Substitutions in a nanobody against an Alba-like domain protein

The starting design is a 116-residue nanobody (VHH) with no well-defined way of sitting on its target, a DNA/RNA-binding Alba-like domain-containing protein from Streptophytina. The structures and binding effects described here are computed, not measured, so they may be mistaken.

Target sequence: MEGITEGVNNLNIMDSSPSNNNNKKNRIQVSNTKKPLFFYVNLAKRYMQQYNEVELSALGMAIATVVTIAEILKNNGLAVEKKIMTSTIDMREESGGRPVQKAKIEILLAKSEKFDELMAAAAAEDALENEEQS

Starting nanobody: QVQLQESGGGLVQAGGSLRLSCVASGRTSSNRIEVWFRQAPGKERKFVAAILSGITEYAESVKGRFTISRDNAKNTVHLQMNSLKPEDTAVYYCHSFYLFTTRDYWGKGTQVTVSS

Here is the predicted structure of the unmutated complex.
Amino acid sequence: MEGITEGVNNLNIMDSSPSNNNNKKNRIQVSNTKKPLFFYVNLAKRYMQQYNEVELSALGMAIATVVTIAEILKNNGLAVEKKIMTSTIDMREESGGRPVQKAKIEILLAKSEKFDELMAAAAAEDALENEEQS
Amino acid sequence: QVQLQESGGGLVQAGGSLRLSCVASGRTSSNRIEVWFRQAPGKERKFVAAILSGITEYAESVKGRFTISRDNAKNTVHLQMNSLKPEDTAVYYCHSFYLFTTRDYWGKGTQVTVSS
């Protein structure tokens, strides 16, 4: 049970069923409290590499983090912004108090036209460094 | 390949300061993200601080006490740790990844011990 032997690949139990479409593998829910911003930047880059697109979402105070992630990727030439959706959602406290509205953002980013070129150039540089020519 | 080497760890009394350095060798660029993590014995690695192009981020437990900075001329990232507490005792790791590749790099770590 070395499910990790590849983990996700072996557990590619994603069915093709449309009924599961709401939880796409290329979606990232950003949280302000548990993971650093740059963890999400790297994850988003990997999802664009693998799926061509990544969807970022956040509620409340984490919205600033999502915007920052998107801007880092766009300013470095890796992503283009395909869609931004904003909304509010009502969240009810467990104790039955008044519902609390929270702002929500969803941003769809796609690979830029230069994404593959930039990644290939960097990989070539990594290969040269790995050889460590004296 | 980028190689990372941490230095600056050691033993210090609570309330004291240390300055960690992480030197990157190999070809680097401004698109690298440098991150400090720490790992206490028996615990998983936890995020401490990160920097990309002047944008910084800190774990809540170190805000106001730790400062991350980057010296691009020397390919060095620093972590200035002030007002140290026994809870900051850990091996501190430098971690780096390059926006344009899937490769990431880890240093070997430097021990920081804060005695009460």

Numbering runs sequentially along each chain and follows no antibody scheme. Every substitution is in the binder, and each variant is built on and compared with the reference, the best design up to that point.

Leu99→Gln/Thr101→Val, both in CDR3, is predicted to bind worse than the start. One position trades a hydrocarbon side chain for an amide while the other loses a hydroxyl. Neither design can be placed reliably on the target, so contacts cannot explain the drop, and the start remains the reference.

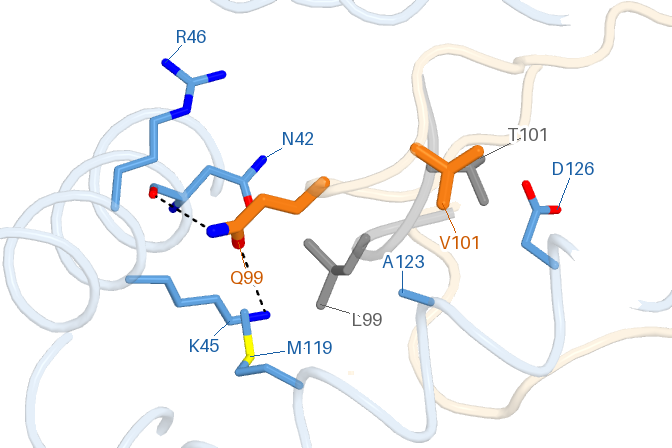
Leu99→Gln/Thr101→Val with target Asn42, Lys45 and Asp126, the old binder laid onto the new pose, with old side chains gray, new ones orange and target residues blue. Each close-up shows one of several predicted models, with close polar atoms joined by dashes; the text counts only contacts that most of the models share.

Gly26→Lys in CDR1 leaves predicted binding about the same. It puts a long, positively charged side chain at a flexible loop position, but the binding mode stays unresolved and the lysine is not kept.

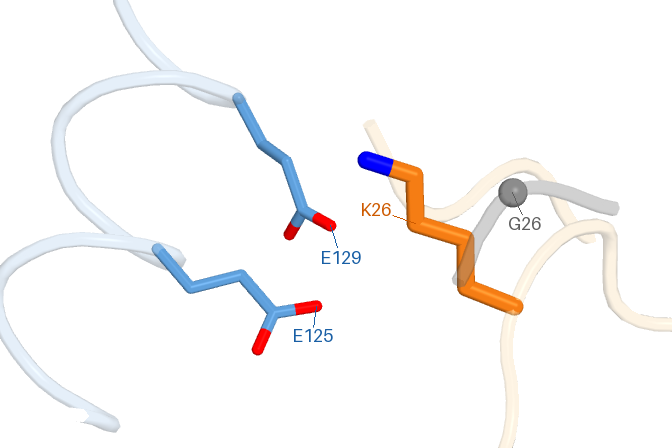
Gly26→Lys with target Glu125 and Glu129, the old binder overlaid on the new pose.

With Glu57→Phe in CDR2, the nanobody is a poorer predicted binder. An acid gives way to a bulky hydrophobic ring. Without a trustworthy pose there is no telling whether charge or size matters here, and Glu57 stays.

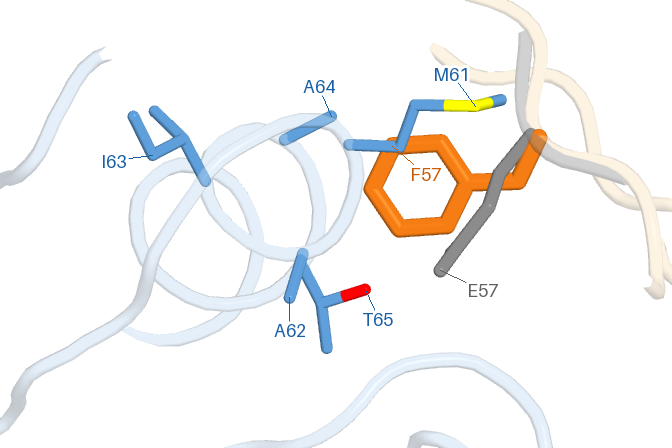
Glu57→Phe with target Met61 through Thr65, the old binder superimposed on the new pose.

Phe97→Asp, near the beginning of CDR3, makes no real difference to predicted binding. Replacing the ring with a short acid still leaves the nanobody without a settled placement, and the reference is unchanged.

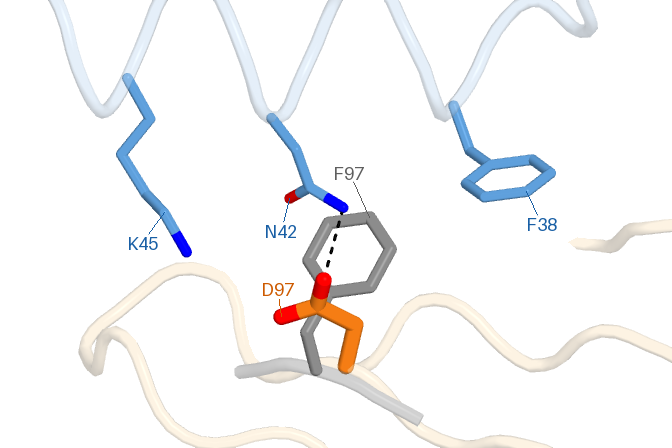
Phe97→Asp, drawn with target Phe38, Asn42 and Lys45.

Phe97→Gln at the same position is predicted to bind better. There is now a pose to interpret, in which Gln97 hydrogen-bonds to Asn42 on a target helix. Glutamine is neutral, reaches farther than aspartate and can both donate and accept hydrogen bonds, which plausibly makes it a better partner for asparagine than either the acid or the ring. This variant becomes the reference.

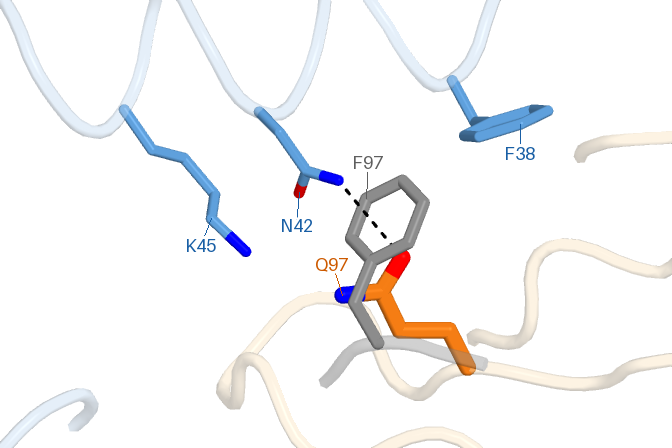
Phe97→Gln, drawn with target Phe38, Asn42 and Lys45.

Ile55→Phe in CDR2 is predicted to be harmless, though no help. The isoleucine only grazes target Thr68, whereas the ring rests against both Thr68 and Ile72. The contacts do not explain why this extra packing brings nothing, and Ile55 is retained.

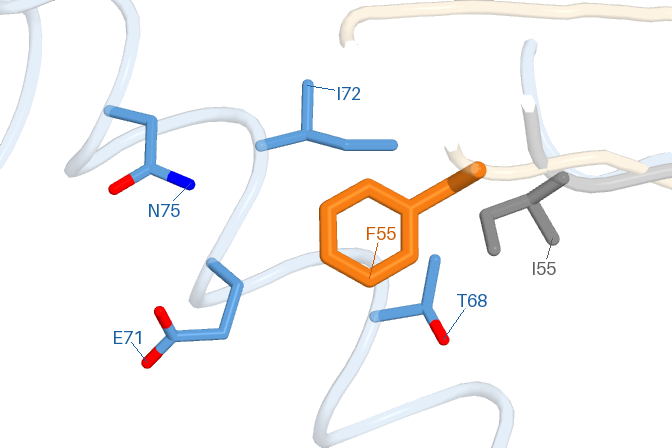
Ile55→Phe alongside target Thr68, Glu71, Ile72 and Asn75.

Leu99→Phe in CDR3 gives a far better predicted binder. The leucine lies against target Ile72 and Asn76, with its backbone hydrogen-bonded to target Lys45. Phenylalanine keeps all of this and also reaches target Val41 and Leu78, so the broad ring probably fills a largely hydrophobic space between the helices more completely. Elsewhere, the backbone of binder Ser29 gains a hydrogen bond to target Glu129, while binder Phe100 and Arg103 settle against target Ala122 and Asn130, respectively. Phe99 joins Gln97 in the reference.

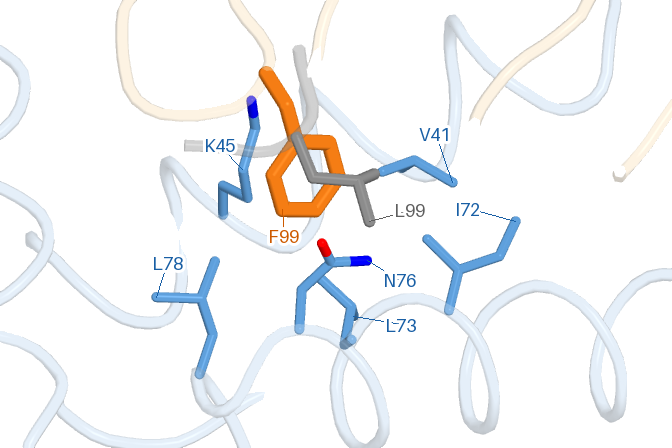
Leu99→Phe among target Val41, Lys45, Ile72, Asn76 and Leu78.

Phe99→Val is predicted to bind far worse. Where the ring spanned the surface from target Val41 to Leu78, the valine variant has no dependable pose at all. A short, branched side chain presumably cannot cover that distance. Predicted binding falls with both leucine and valine relative to phenylalanine, suggesting that hydrophobicity needs enough size and a suitable shape to go with it. Phe99 stays.

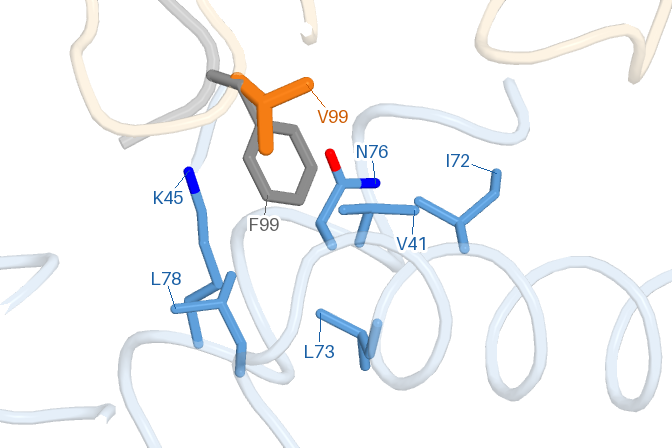
Phe99→Val among target Val41, Lys45, Ile72, Asn76 and Leu78.

Thr101→Ser, farther along CDR3, is predicted to be helpful. Threonine leans on target Ala122 and Asp126, while serine forms a hydrogen bond with Asp126. Removing the methyl group may let the hydroxyl turn toward the carboxylate. Other contacts along this acidic helix rearrange too: binder Arg27 exchanges packing against target Glu129 for a salt bridge with Glu125, and binder Tyr105 replaces Ser29 as a hydrogen-bond partner of target Glu129. Binder Phe100 loses touch with target Ala122. Ser101 is carried forward.

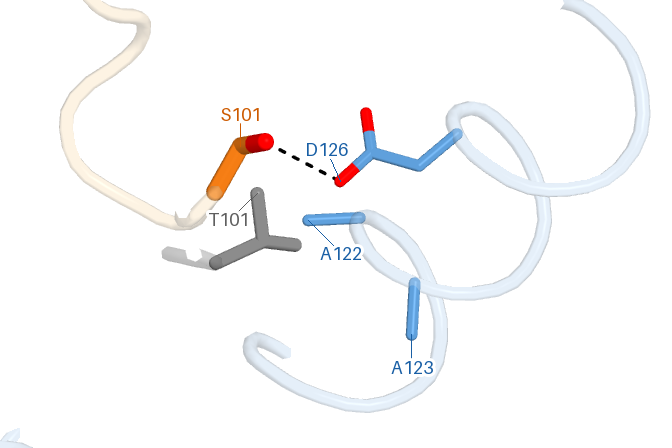
Thr101→Ser beside target Ala122, Ala123 and Asp126.

The CDR3 pair Gln97→Thr/Asp104→Tyr makes a much poorer predicted binder. Gln97 had its hydrogen bond to target Asn42 and Asp104 brushed target Thr5 and Gly7, but neither replacement holds a consistent contact. The nanobody shifts, with binder Phe37 and His95 leaving target Gly7 and binder Arg45 leaving target Ile4. Threonine may be too short to reach Asn42, although the bulky tyrosine could also be responsible. Neither is kept.

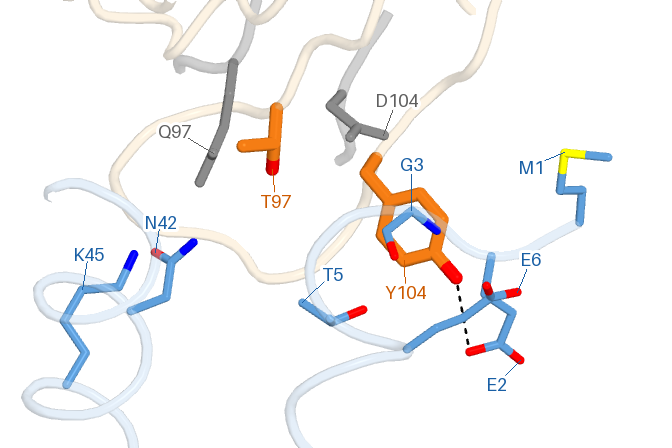
Gln97→Thr/Asp104→Tyr with target Thr5, Glu6, Asn42 and Lys45.

Thr102→Asp, also in CDR3, is predicted to be very harmful. The threonine uses its backbone to hydrogen-bond to target Asn9, whereas the aspartate ends up close to target Asp126. Repulsion between the two acids is the likely problem. The disturbance spreads, removing the salt bridge from binder Arg27 to target Glu125 and the packing of binder Phe37 and Arg45 against the target's N-terminal stretch. The reference keeps Thr102.

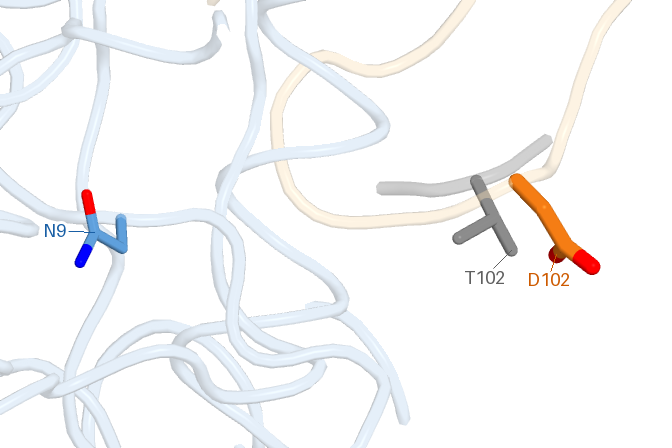
Thr102→Asp, shown with target Asn9.

After Asp104→Glu in CDR3, predicted binding is essentially unchanged. Aspartate only skims target Thr5 and Gly7, while the longer glutamate lies against target Asn9 and hydrogen-bonds to its backbone. Binder His95 meanwhile loses contact with target Gly7. The gain and loss may cancel, or contacts with this end of the target may count for little. Asp104 remains.

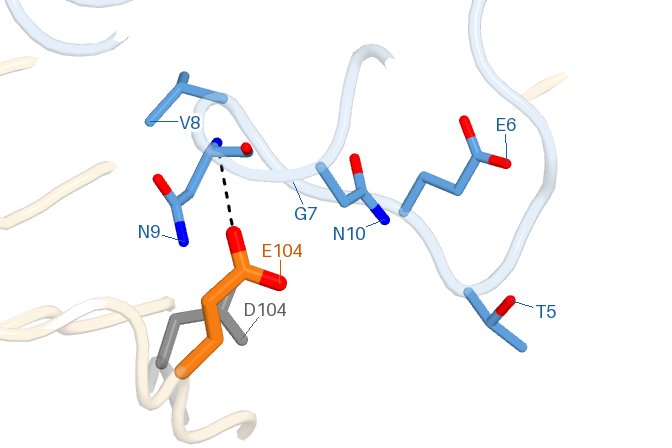
Asp104→Glu with the target stretch from Thr5 to Asn10.

Glu57→Asp/Phe100→Tyr, spanning CDR2 and CDR3, is predicted to bind better. The shorter acid at 57 still touches target Leu37 and hydrogen-bonds to its backbone, but no longer meets target Pro36. Tyr100 preserves the ring's packing against target Asn76, Leu78 and Leu118, gives up Met119 and adds a hydrogen bond to the backbone of Asn76. That bond is an attractive explanation, but the two substitutions arrive together and the credit cannot be divided. The improvement comes even though binder Arg45 and Trp106 part from target Ile4 and binder Thr102 loses its bond to target Asn9. Both substitutions enter the reference.

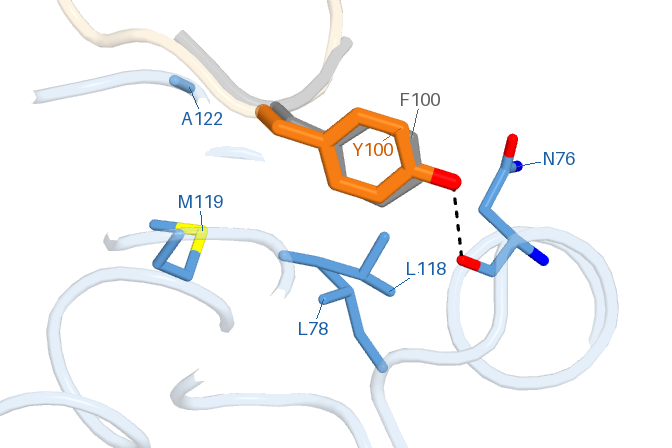
Phe100→Tyr with target Asn76, Leu78, Leu118, Met119 and Ala122.

Arg103→Asn in CDR3 is predicted to bind about as well as the reference. Arginine forms a salt bridge with target Glu129, rests on target Asp126, and hydrogen-bonds to that residue's backbone and to target Asn130. Asparagine still touches Asp126 and hydrogen-bonds to Glu129 and Asn130, while binder Phe37 loses contact with target Leu11. Neutral hydrogen bonds can apparently stand in for the charge here, but with no gain Arg103 stays.

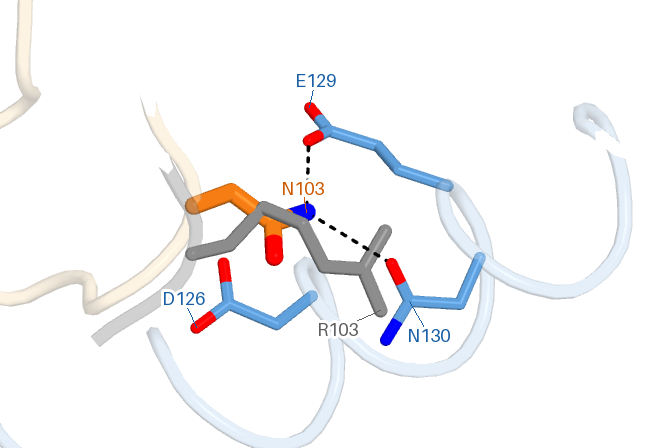
Arg103→Asn next to target Asp126, Glu129 and Asn130.

Tyr100→Thr yields a far poorer predicted binder. Threonine still touches target Leu78 and Leu118, but loses both the packing against target Asn76 and the hydrogen bond to its backbone. The bond between binder Gln97 and target Asn42 also disappears, which suggests that the large ring helps hold the rest of CDR3 in position. Tyr100 is retained.

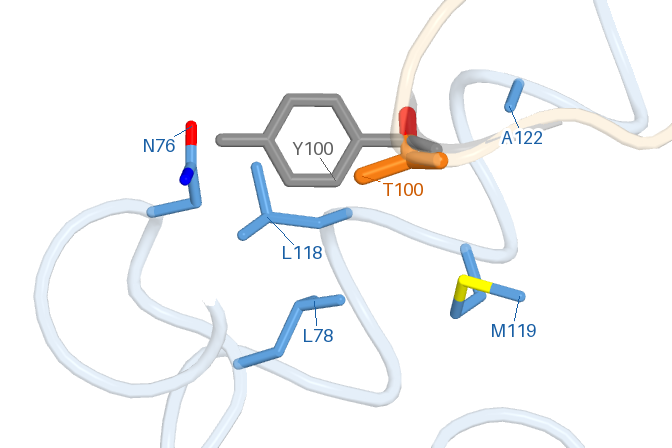
Tyr100→Thr with target Asn76, Leu78, Leu118, Met119 and Ala122.

Ile55→Val/Gln97→Asp is predicted to bind much worse. In CDR2, valine keeps the contact that isoleucine made with target Ile72. In CDR3, aspartate loses the hydrogen bond to target Asn42 and makes only glancing contact with it and with target Val8 and Asn9. Binder Asn31 also loses its bond to target Asn76, although binder Trp106 gains a contact with target Glu6. The contacts point toward position 97, but the valine cannot be cleared. Asp97 looked neutral earlier, perhaps because that reference had no glutamine bond to lose. The pair is discarded.

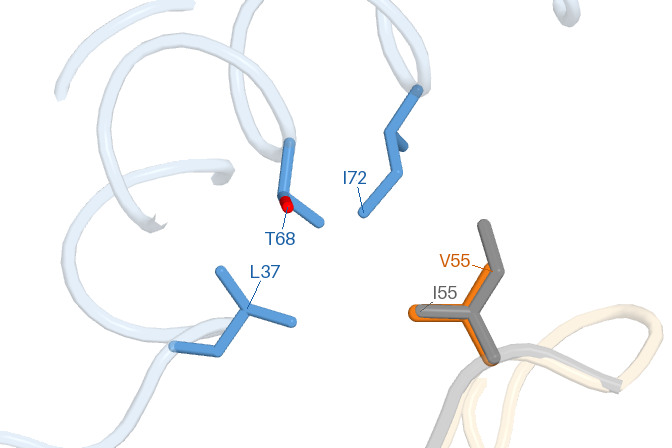
Ile55→Val with target Leu37, Thr68 and Ile72.

Combining Gln97→Asp/Phe99→Ile is predicted to be strongly harmful. Aspartate again only grazes target Asn42. Ile99 keeps its backbone hydrogen bond to target Lys45, but its packing shrinks to target Asn76 alone. The nanobody moves, breaking the hydrogen bonds from binder Asn31 to target Asn76 and from binder Ser101 to target Asp126, and separating binder Phe37 from target Leu11. Both substitutions plausibly contribute, in unknown shares, and the reference stands.

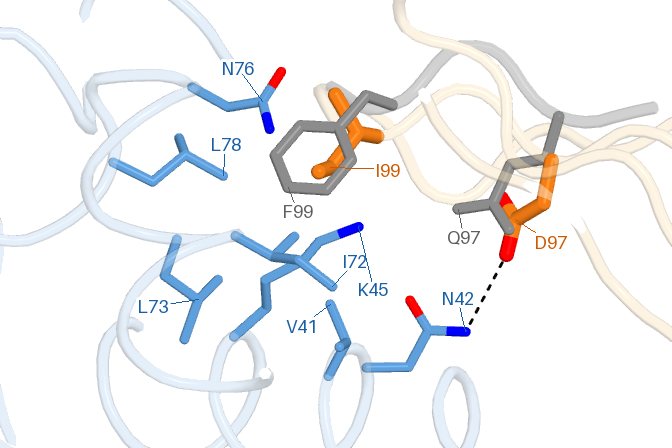
Gln97→Asp/Phe99→Ile among target Val41, Asn42, Lys45, Ile72, Asn76 and Leu78.

With Tyr100→Arg, the nanobody is predicted to bind worse. Arginine preserves the hydrogen bond to the backbone of target Asn76 and the contact with target Leu118, but not the packing against Asn76 and Leu78. The setback is smaller than with threonine, consistent with a long donor recovering part of tyrosine's role while lacking its flat hydrophobic face. Tyr100 stays.

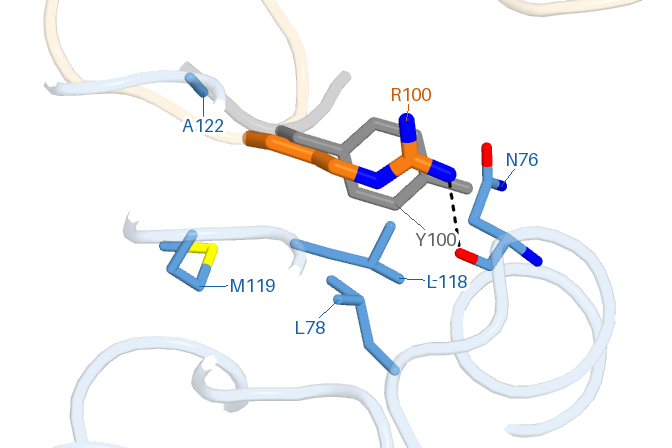
Tyr100→Arg with target Asn76, Leu78, Leu118, Met119 and Ala122.

The best design overall carries Glu57→Asp/Phe97→Gln/Leu99→Phe/Phe100→Tyr/Thr101→Ser. It is predicted to bind far better than the start, and its modelled interface is well defined.

Final nanobody: QVQLQESGGGLVQAGGSLRLSCVASGRTSSNRIEVWFRQAPGKERKFVAAILSGITDYAESVKGRFTISRDNAKNTVHLQMNSLKPEDTAVYYCHSQYFYSTRDYWGKGTQVTVSS

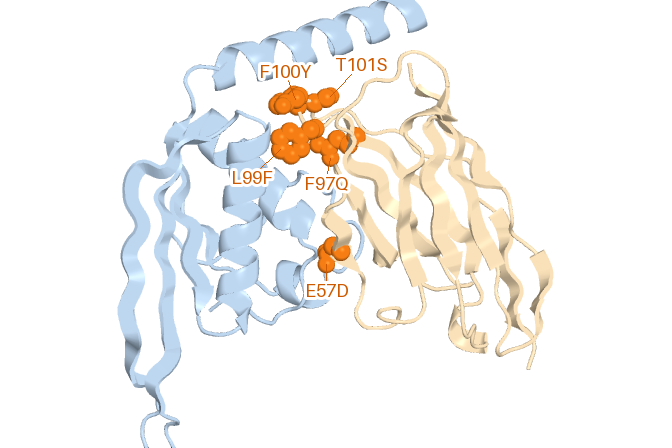
The whole final complex, with the target pale blue, the binder pale orange and the side chains that differ from the start as orange spheres.

Against this target, the predictions favor a CDR3 with an aromatic center and well-matched polar groups on either side. Binder position 99 does best with phenylalanine, which spans target Val41, Lys45, Ile72, Asn76 and Leu78. Position 100 favors a ring against target Leu78 and Leu118, with tyrosine also bonding to the Asn76 backbone. Flanking them, glutamine at 97 pairs with target Asn42 and serine at 101 with target Asp126.

Around that center, the modelled interface meets the target's acidic helix with positive charges and hydrogen-bond donors: binder Arg27 pairs with target Glu125 and Glu132, and binder Arg103 and Tyr105 engage target Glu129. On the other side, binder Ile33, Ala50 and Leu52 cover target Phe38, and binder Asp57 bonds to the backbone of target Leu37, though most of these supporting contacts are not probed individually. Phenylalanine at 55, asparagine at 103 and glutamate at 104 are tolerated without predicted benefit, so an added contact is not necessarily an improvement. The predictions argue against smaller aliphatic side chains at 99, losing the ring at 100, an acid at 102 beside target Asp126, and combinations that give up the glutamine at 97.